The binder covered an exposed strand of the target, the loop leading into it, and the face of a nearby histidine-bearing helix. The target was a metallopeptidase family protein from an Elusimicrobiota bacterium, possibly a single domain of it.

Target sequence: MDMNQFEKIIEEAFNRIPRKFKKILEKENIRLLPRESVPAAVKDKFKNSIVFGVFIGVPHNKRSIFNIQSEPTRIELYKESFVMAFTEQEEMETQIIKTVIHEIGHYFGFSEDELRNYLV

Starting binder, a 92-residue minibinder: SSNLPYRFDVEISEEDDELVLFLTIDVENATDEEVAEVVDKVADVLNNSGERLIIDAGIMDPNADILGLSIIGLPLEKLEELKESLEEVLSQ

In silico complex, binder last:
């Protein structure tokens, strides 16, 4: 899997999100950022772990008129991690989609039950 | 364990026939050094688990007030062991 294929799958996952949530993500400029590999600092800290993604920022349910955000909220996804974890293409693509949906659930502060009900 | 108790939540749930452990830690008013210590405690639990973990959506931003982590790809018994270890470390 190359970066272009990875980006396409992430876009397909984003397109599965209900329109009302996509509008909020777009309005707040939340970025899904595909990356080749996990940063060295993350690998050094979590030595035996495969890291699919990192959510950076304050979840949406913590955002209020009194909440001040110091950095842009973003979701980074790591192609190398999915390639390491899966040998079957279909399983890898399925997991990329699940990871995107799960990261977005973190932003909205959804429970796992809410994720099942709202995001595929 | 640190001098500062952390508000945290550790839940195990099922999503599309896959079990997920979801951890959040409130680090409001923590210094950068205290946040790094919390991250180290969590990482030590995970690194000492004896499992190769699949981490789905970690929060690594020291400027955020909430740290979060999801763990997938393990059976319930293993996720329960991780939950207990995380609760023990974070309750101090």
């Amino acid at each position: 899997m190359d970066m272009n294929q990875f980006e396409k799958i992430i876009e397909e996952a984003f397109n599965r999100i209900p329109r009302k949530f996509k509008k909020i993500l777009e309005k707040e400029n939340i970025r899904l950022l595909p990356r080749e590999s996990v940063p060295a600092a993350v690998k050094d800290k979590f030595k035996n772990s495969i890291v699919f993604g990192v959510f950076i920022g304050v979840p949406h349910n913590k955002r209020s008129i009194f909440n001040i955000q110091s950095e842009p909220t973003r979701i980074e996804l790591y192609k190398e991690s999915f390639v390491m974890a899966f040998t079957e293409q279909e399983e890898m693509e399925t997991q990329i989609i699940k990871t995107v949906i799960h990261e977005i659930g973190h932003y909205f502060g959804f429970s796992e039950d809410e994720l099942r009900n709202y995001l595929v | 364990s640190s001098n500062l108790p952390y508000r945290f939540d550790v839940e195990i749930s099922e999503e599309d026939d896959e079990l997920v452990l979801f951890l959040t830690i409130d680090v409001e008013n923590a210094t950068d050094e205290e946040v790094a210590e919390v991250v180290d405690k969590v990482a030590d639990v995970l690194n000492n688990s004896g499992e190769r973990l699949i981490i789905d959506a970690g929060i690594m931003d020291p400027n955020a007030d909430i740290l979060g982590l999801s763990i997938i790809g393990l059976p319930l018994e293993k996720l329960e062991e991780l939950k207990e270890s995380l609760e023990e470390v974070l309750s101090q």

All structures and outcomes here were computed, not measured, and the predicted effects on binding may be mistaken.

At the start, the binder's third strand paired with the target backbone at N48, I50, F52 and G53. Its first helix lay against target K45 and F46, while its other strands reached target H106 and E112. Each round edited the baseline, the best binder up to that point.

Round 1 combined L53R, I54F and M60F and was predicted to be neutral. On the third strand, R53 kept the backbone pairing and added a hydrogen bond to target S49. F54 extended the old isoleucine's contact with target F52 to I50 and A85, while loop residue 60 still only grazed target F55. The added contacts brought no net gain, and the baseline stood.

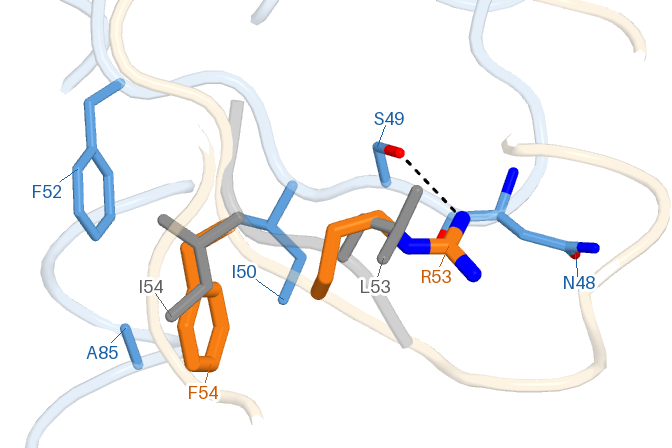
L53R and I54F beside target N48, S49, I50, F52 and A85, with old side chains gray, new ones orange and target residues blue. Here and below, any dashes link polar atoms that lie close in one sampled model; a bond that most other predictions lack is treated as absent in the text.

In round 2, F22Y made no appreciable difference in silico. The phenylalanine, on the second strand, had rested on target H106; the tyrosine lay against target H102 and E112 instead. The ring apparently traded one set of partners for another, and the edit was not kept.

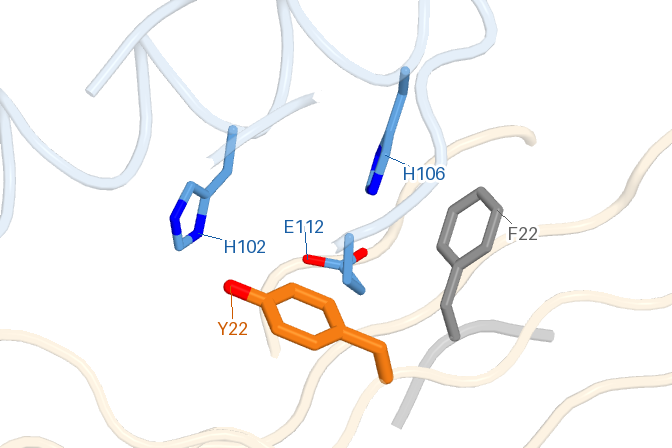
F22Y with target H102, H106 and E112.

Round 3, with S13G, I54P and G58P, was disfavored by the calculation. Binder position 13 lost its contact with target E112. P54 still touched target F52, but P58 leaned on target H106 where glycine had paired with the backbone of target G53. Proline has no amide hydrogen and fits poorly within strands, a plausible cost, though the edits were not separated.

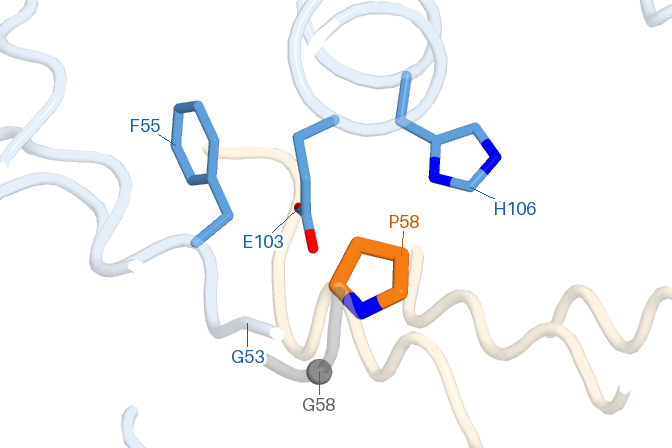
G58P with target G53, F55, E103 and H106.

D56N, in round 4, was predicted to be neutral. The third-strand aspartate had sat against target T99, close to the like charge of target E103. Asparagine removed that charge pairing but made only glancing contacts, and the binder shifted. Any relief of repulsion may have been offset by looser packing, and D56 stayed.

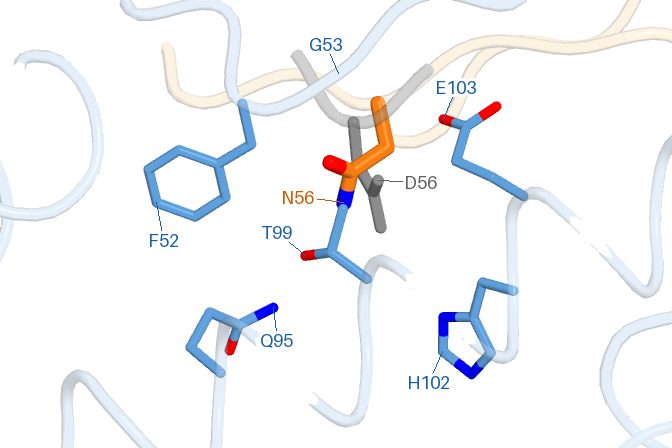
D56N with target F52, G53, Q95, T99, H102 and E103.

Round 5 brought together I54F, A57S and M60F, and it outperformed the baseline in silico. The binder settled into a different position. F54 again spread across target I50, F52 and A85, and S57 touched target E103 as alanine had. F60 packed against target F46, whereas methionine had only brushed target F55. Better cover of nonpolar surface may have helped, but this comparison alone could not divide the credit. All three edits were carried forward.

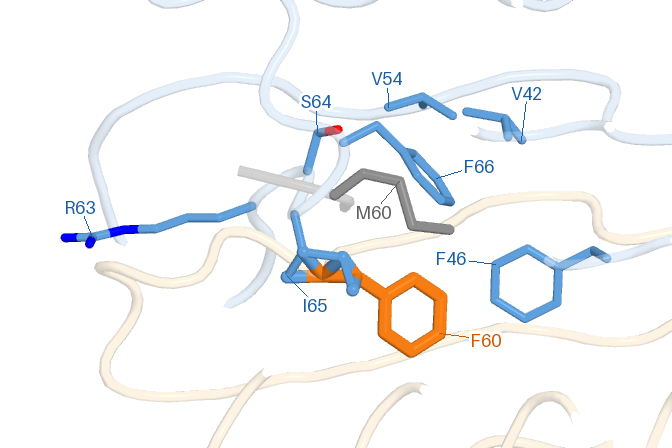
M60F with target V42, F46, V54, I65 and F66.

Round 6 tried L53R alone and was strongly favored by the calculation. Arginine retained leucine's backbone pairing with target N48 and I50 and added hydrogen bonds to target S49 and the K47 backbone. A long hydrogen-bond donor seemed to suit this polar stretch. The binder shifted again, bringing its F22 against target H102 and G105, and this became the baseline. It differed from the neutral round 1 design only by A57S, suggesting that the arginine needed the serine to pay off.

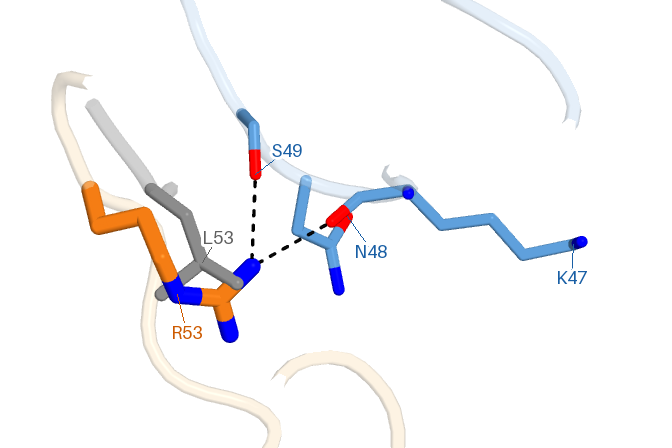
L53R with target K47, N48 and S49.

In round 7, D56E underperformed badly in silico. In the baseline, D56 hydrogen-bonded to target H102 and, through its backbone, to target T99. Glutamate kept the H102 bond and reached target Q95, but the T99 bond disappeared, and binder V20 and F22 came off target H102. With the charge unchanged, the extra length was the likely problem.

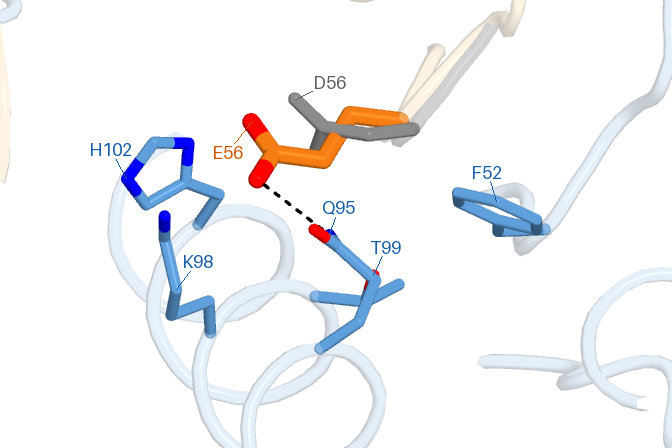
D56E with target Q95, K98, T99 and H102.

The edits of round 8, E28S, S57A and I66Y, were predicted to be highly deleterious. Loop residue S28 gained only a faint contact with target K62, and Y66, on the fourth strand, packed on target P59. A57 still touched target H102 and E103 but could not make serine's hydrogen bond to target H106. Binder R53 also lost its bond to target K47. The missing hydroxyl was a reasonable suspect, given rounds 1 and 6.

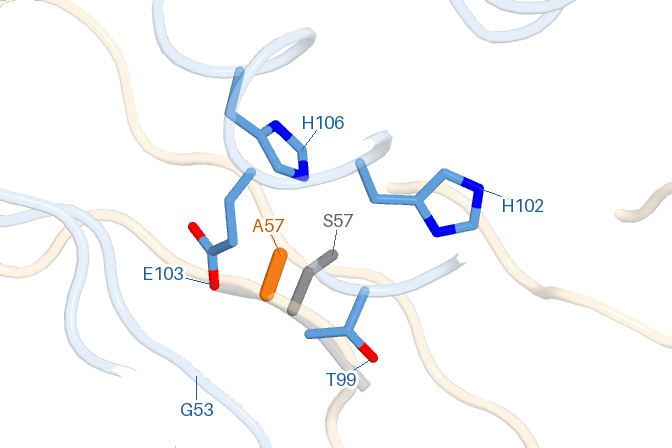
S57A with target H102, E103 and H106.

Round 9 introduced E14N, E15Q and E51Q, and the calculation was indifferent to them. On the first strand, Q15 preserved the hydrogen bond to target H102, removed a like charge near target E112, and touched target R116 and L119. N14 lost a backbone bond to target R116, while position 51 remained only loosely near target N48. Gains and losses may have canceled, and the baseline was unchanged.

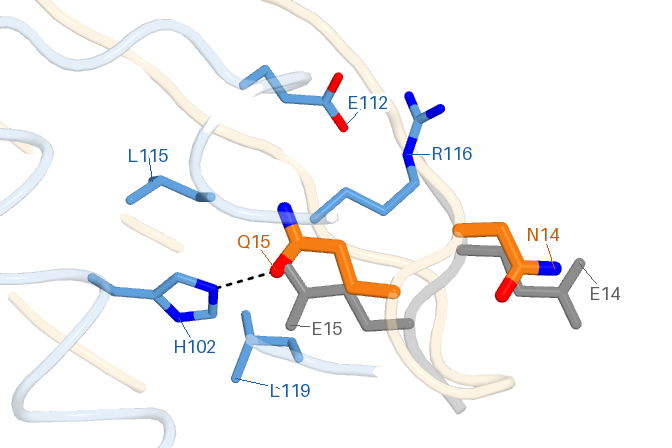
E15Q and E14N with target H102, E112, L115, R116 and L119.

E14R, A43G and N47L, in round 10, were heavily disfavored by the calculation. No reliable bound arrangement emerged, so there were no new contacts to interpret. Previously, binder E14 had bonded to target R116, A43 had packed against target K45 and F46, and N47 had bonded to the target backbone at K45 and K47. Glycine tends to weaken helices and leucine lacks a polar side chain, so either could have contributed.

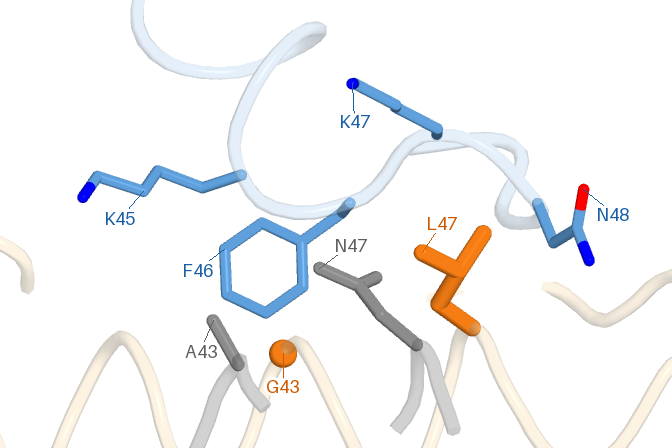
N47L and A43G with target K45, F46, K47 and N48.

Round 11 made the single edit A43Y, which was predicted to be severely deleterious. Again the complex could not be modeled with confidence. Alanine had fitted where the binder's first helix met target K45 and F46, and there was probably no room for a tyrosine ring.

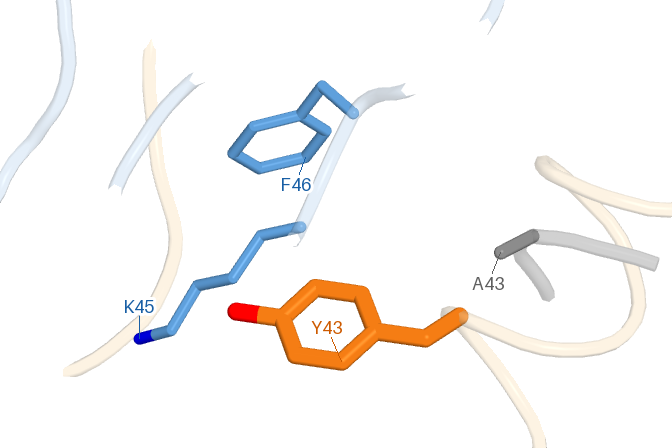
A43Y with target K45 and F46.

In round 12, L23Y, V39E and L69Q underperformed by a wide margin in silico. E39 turned valine's packing against target K45 into a salt bridge. However, binder positions 23 and 69 both lost their backbone bonds to target H106, with Q69 now touching target F46, and binder V20 and F22 left target H102. Replacing the leucines may have disturbed the binder's sheet, a loss the salt bridge did not make up for.

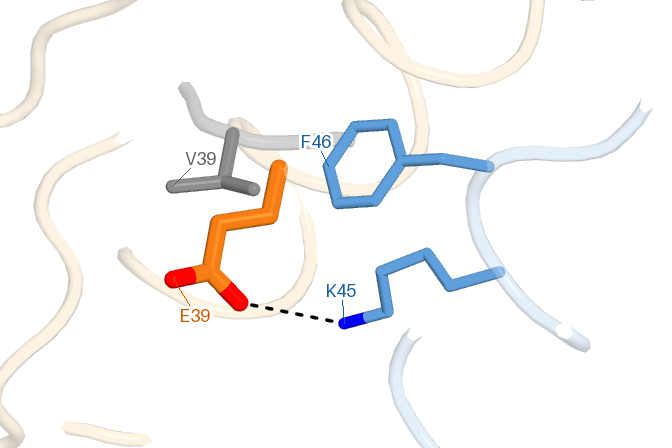
V39E with target K45 and F46.

The calculation strongly disfavored D56F in round 13. Phenylalanine gave up aspartate's bonds to target T99 and H102 and packed instead among target F46, V51 and V54. Binder R52 lost target I50, and R53 lost its bond to target K47. The ring found nonpolar partners, apparently at the expense of the surrounding interface. Of the replacements tried here, only the similarly sized asparagine had been tolerated, albeit on an earlier baseline.

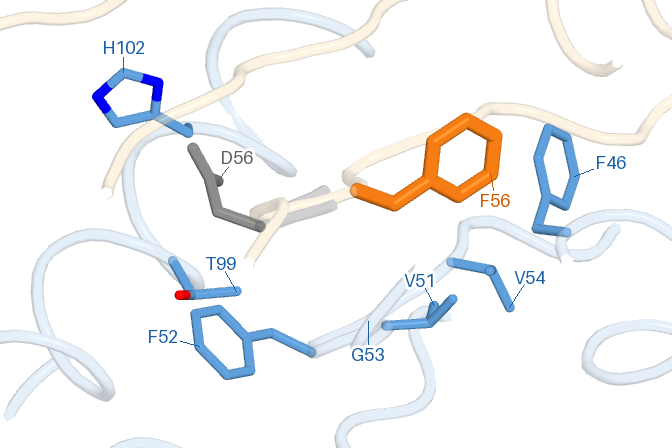
D56F with target F46, V51, V54, T99 and H102.

Round 14 combined E28S, D32E and I66Y and was predicted to be beneficial. Neither S28 nor E32 held a steady target contact, just as before the edits. Y66 packed against target F108 and G109, where isoleucine had only skimmed target H106 and Y107. Binder D9 and E11 also engaged target E112. The tyrosine offered the most direct explanation, though it was never tested alone. This design became the baseline. Since it shared E28S and I66Y with round 8, it also strengthened the case against S57A.

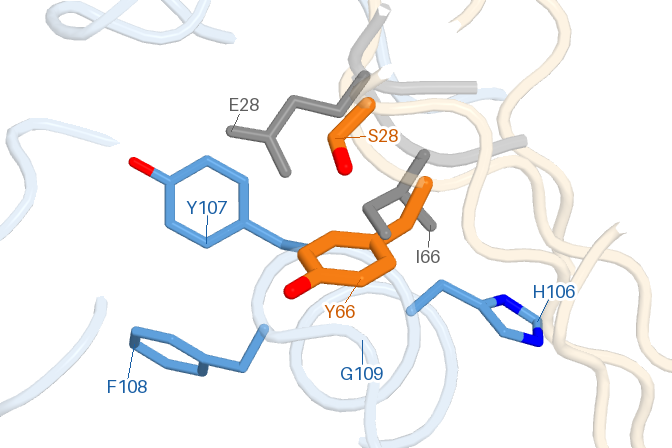
I66Y and E28S, shown with target H106, Y107, F108 and G109.

Round 15, comprising E15I, F22K and N47E, was predicted to be very deleterious. Binder F22 had nestled among target H102, G105, H106, S111, E112 and L115, whereas lysine merely grazed target F110. I15 exchanged the bond to target H102 for packing on target E112 and L115, and E47 bonded to target K47 and N48 instead of K45 and K47. Binder D9 and E11 lost their hold. Emptying the aromatic site seemed the likeliest cause, but was not isolated.

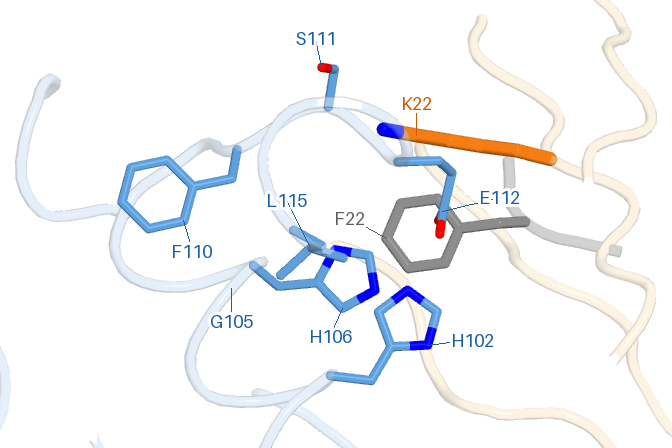
F22K with target H102, G105, H106, F110, E112 and L115.

In round 16, D16G, V39I and R52P fell far short of the baseline in silico. G16 lost a faint contact with target K98, and I39 did not maintain valine's packing on target K45. P52, just ahead of the third strand, gave up arginine's contact with target I50. Binder D9 and E11 again disengaged. Proline may have distorted the entry to the paired strand, although any of the edits could have mattered.

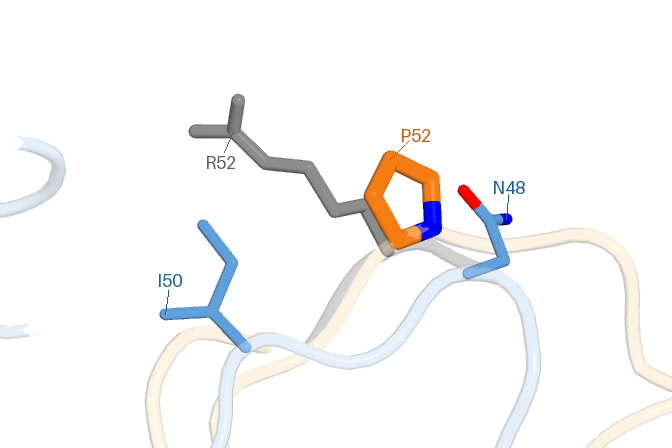
R52P with target N48 and I50.

The best design overall came from round 14 and carried E28S, D32E, L53R, I54F, A57S, M60F and I66Y. It far outperformed the starting binder in silico, with a confidently predicted interface.

Final binder: SSNLPYRFDVEISEEDDELVLFLTIDVSNATEEEVAEVVDKVADVLNNSGERRFIDSGIFDPNADYLGLSIIGLPLEKLEELKESLEEVLSQ

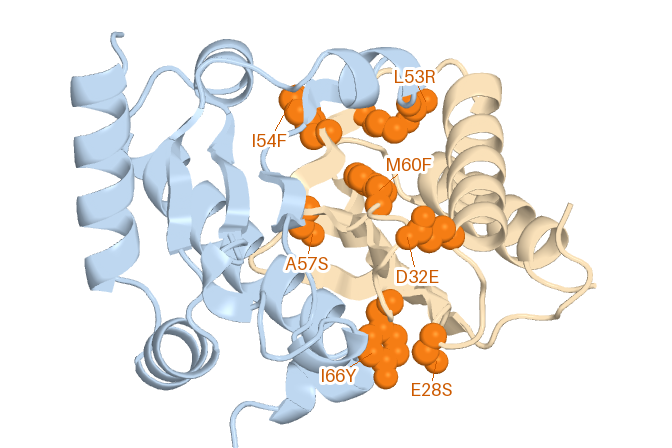
The final complex, with the target pale blue, the binder pale orange and side chains that differ from the start as orange spheres.

The predictions favored a binder whose third strand paired with the target backbone from N48 to F55. Along that strand, they preferred arginine at 53 for target K47 and S49, a short polar residue at 56 for target T99 and H102, and serine at 57 for target H106. An aromatic ring at binder 22 suited the target surface around H102, G105 and H106, and a small alanine at 43 suited target K45 and F46, with binder N47 bonding to the neighboring backbone.

Further rings were favored only as part of combined edits: binder F54 over target I50, F52 and A85, F60 against target F46, and Y66 against target F108 and G109. The clearest things to avoid were a bulky side chain at binder 43 and a longer or larger one at 56. With less certainty, the predictions also argued against prolines in or just before the paired strand, lysine at 22, and replacing the leucines at 23 and 69.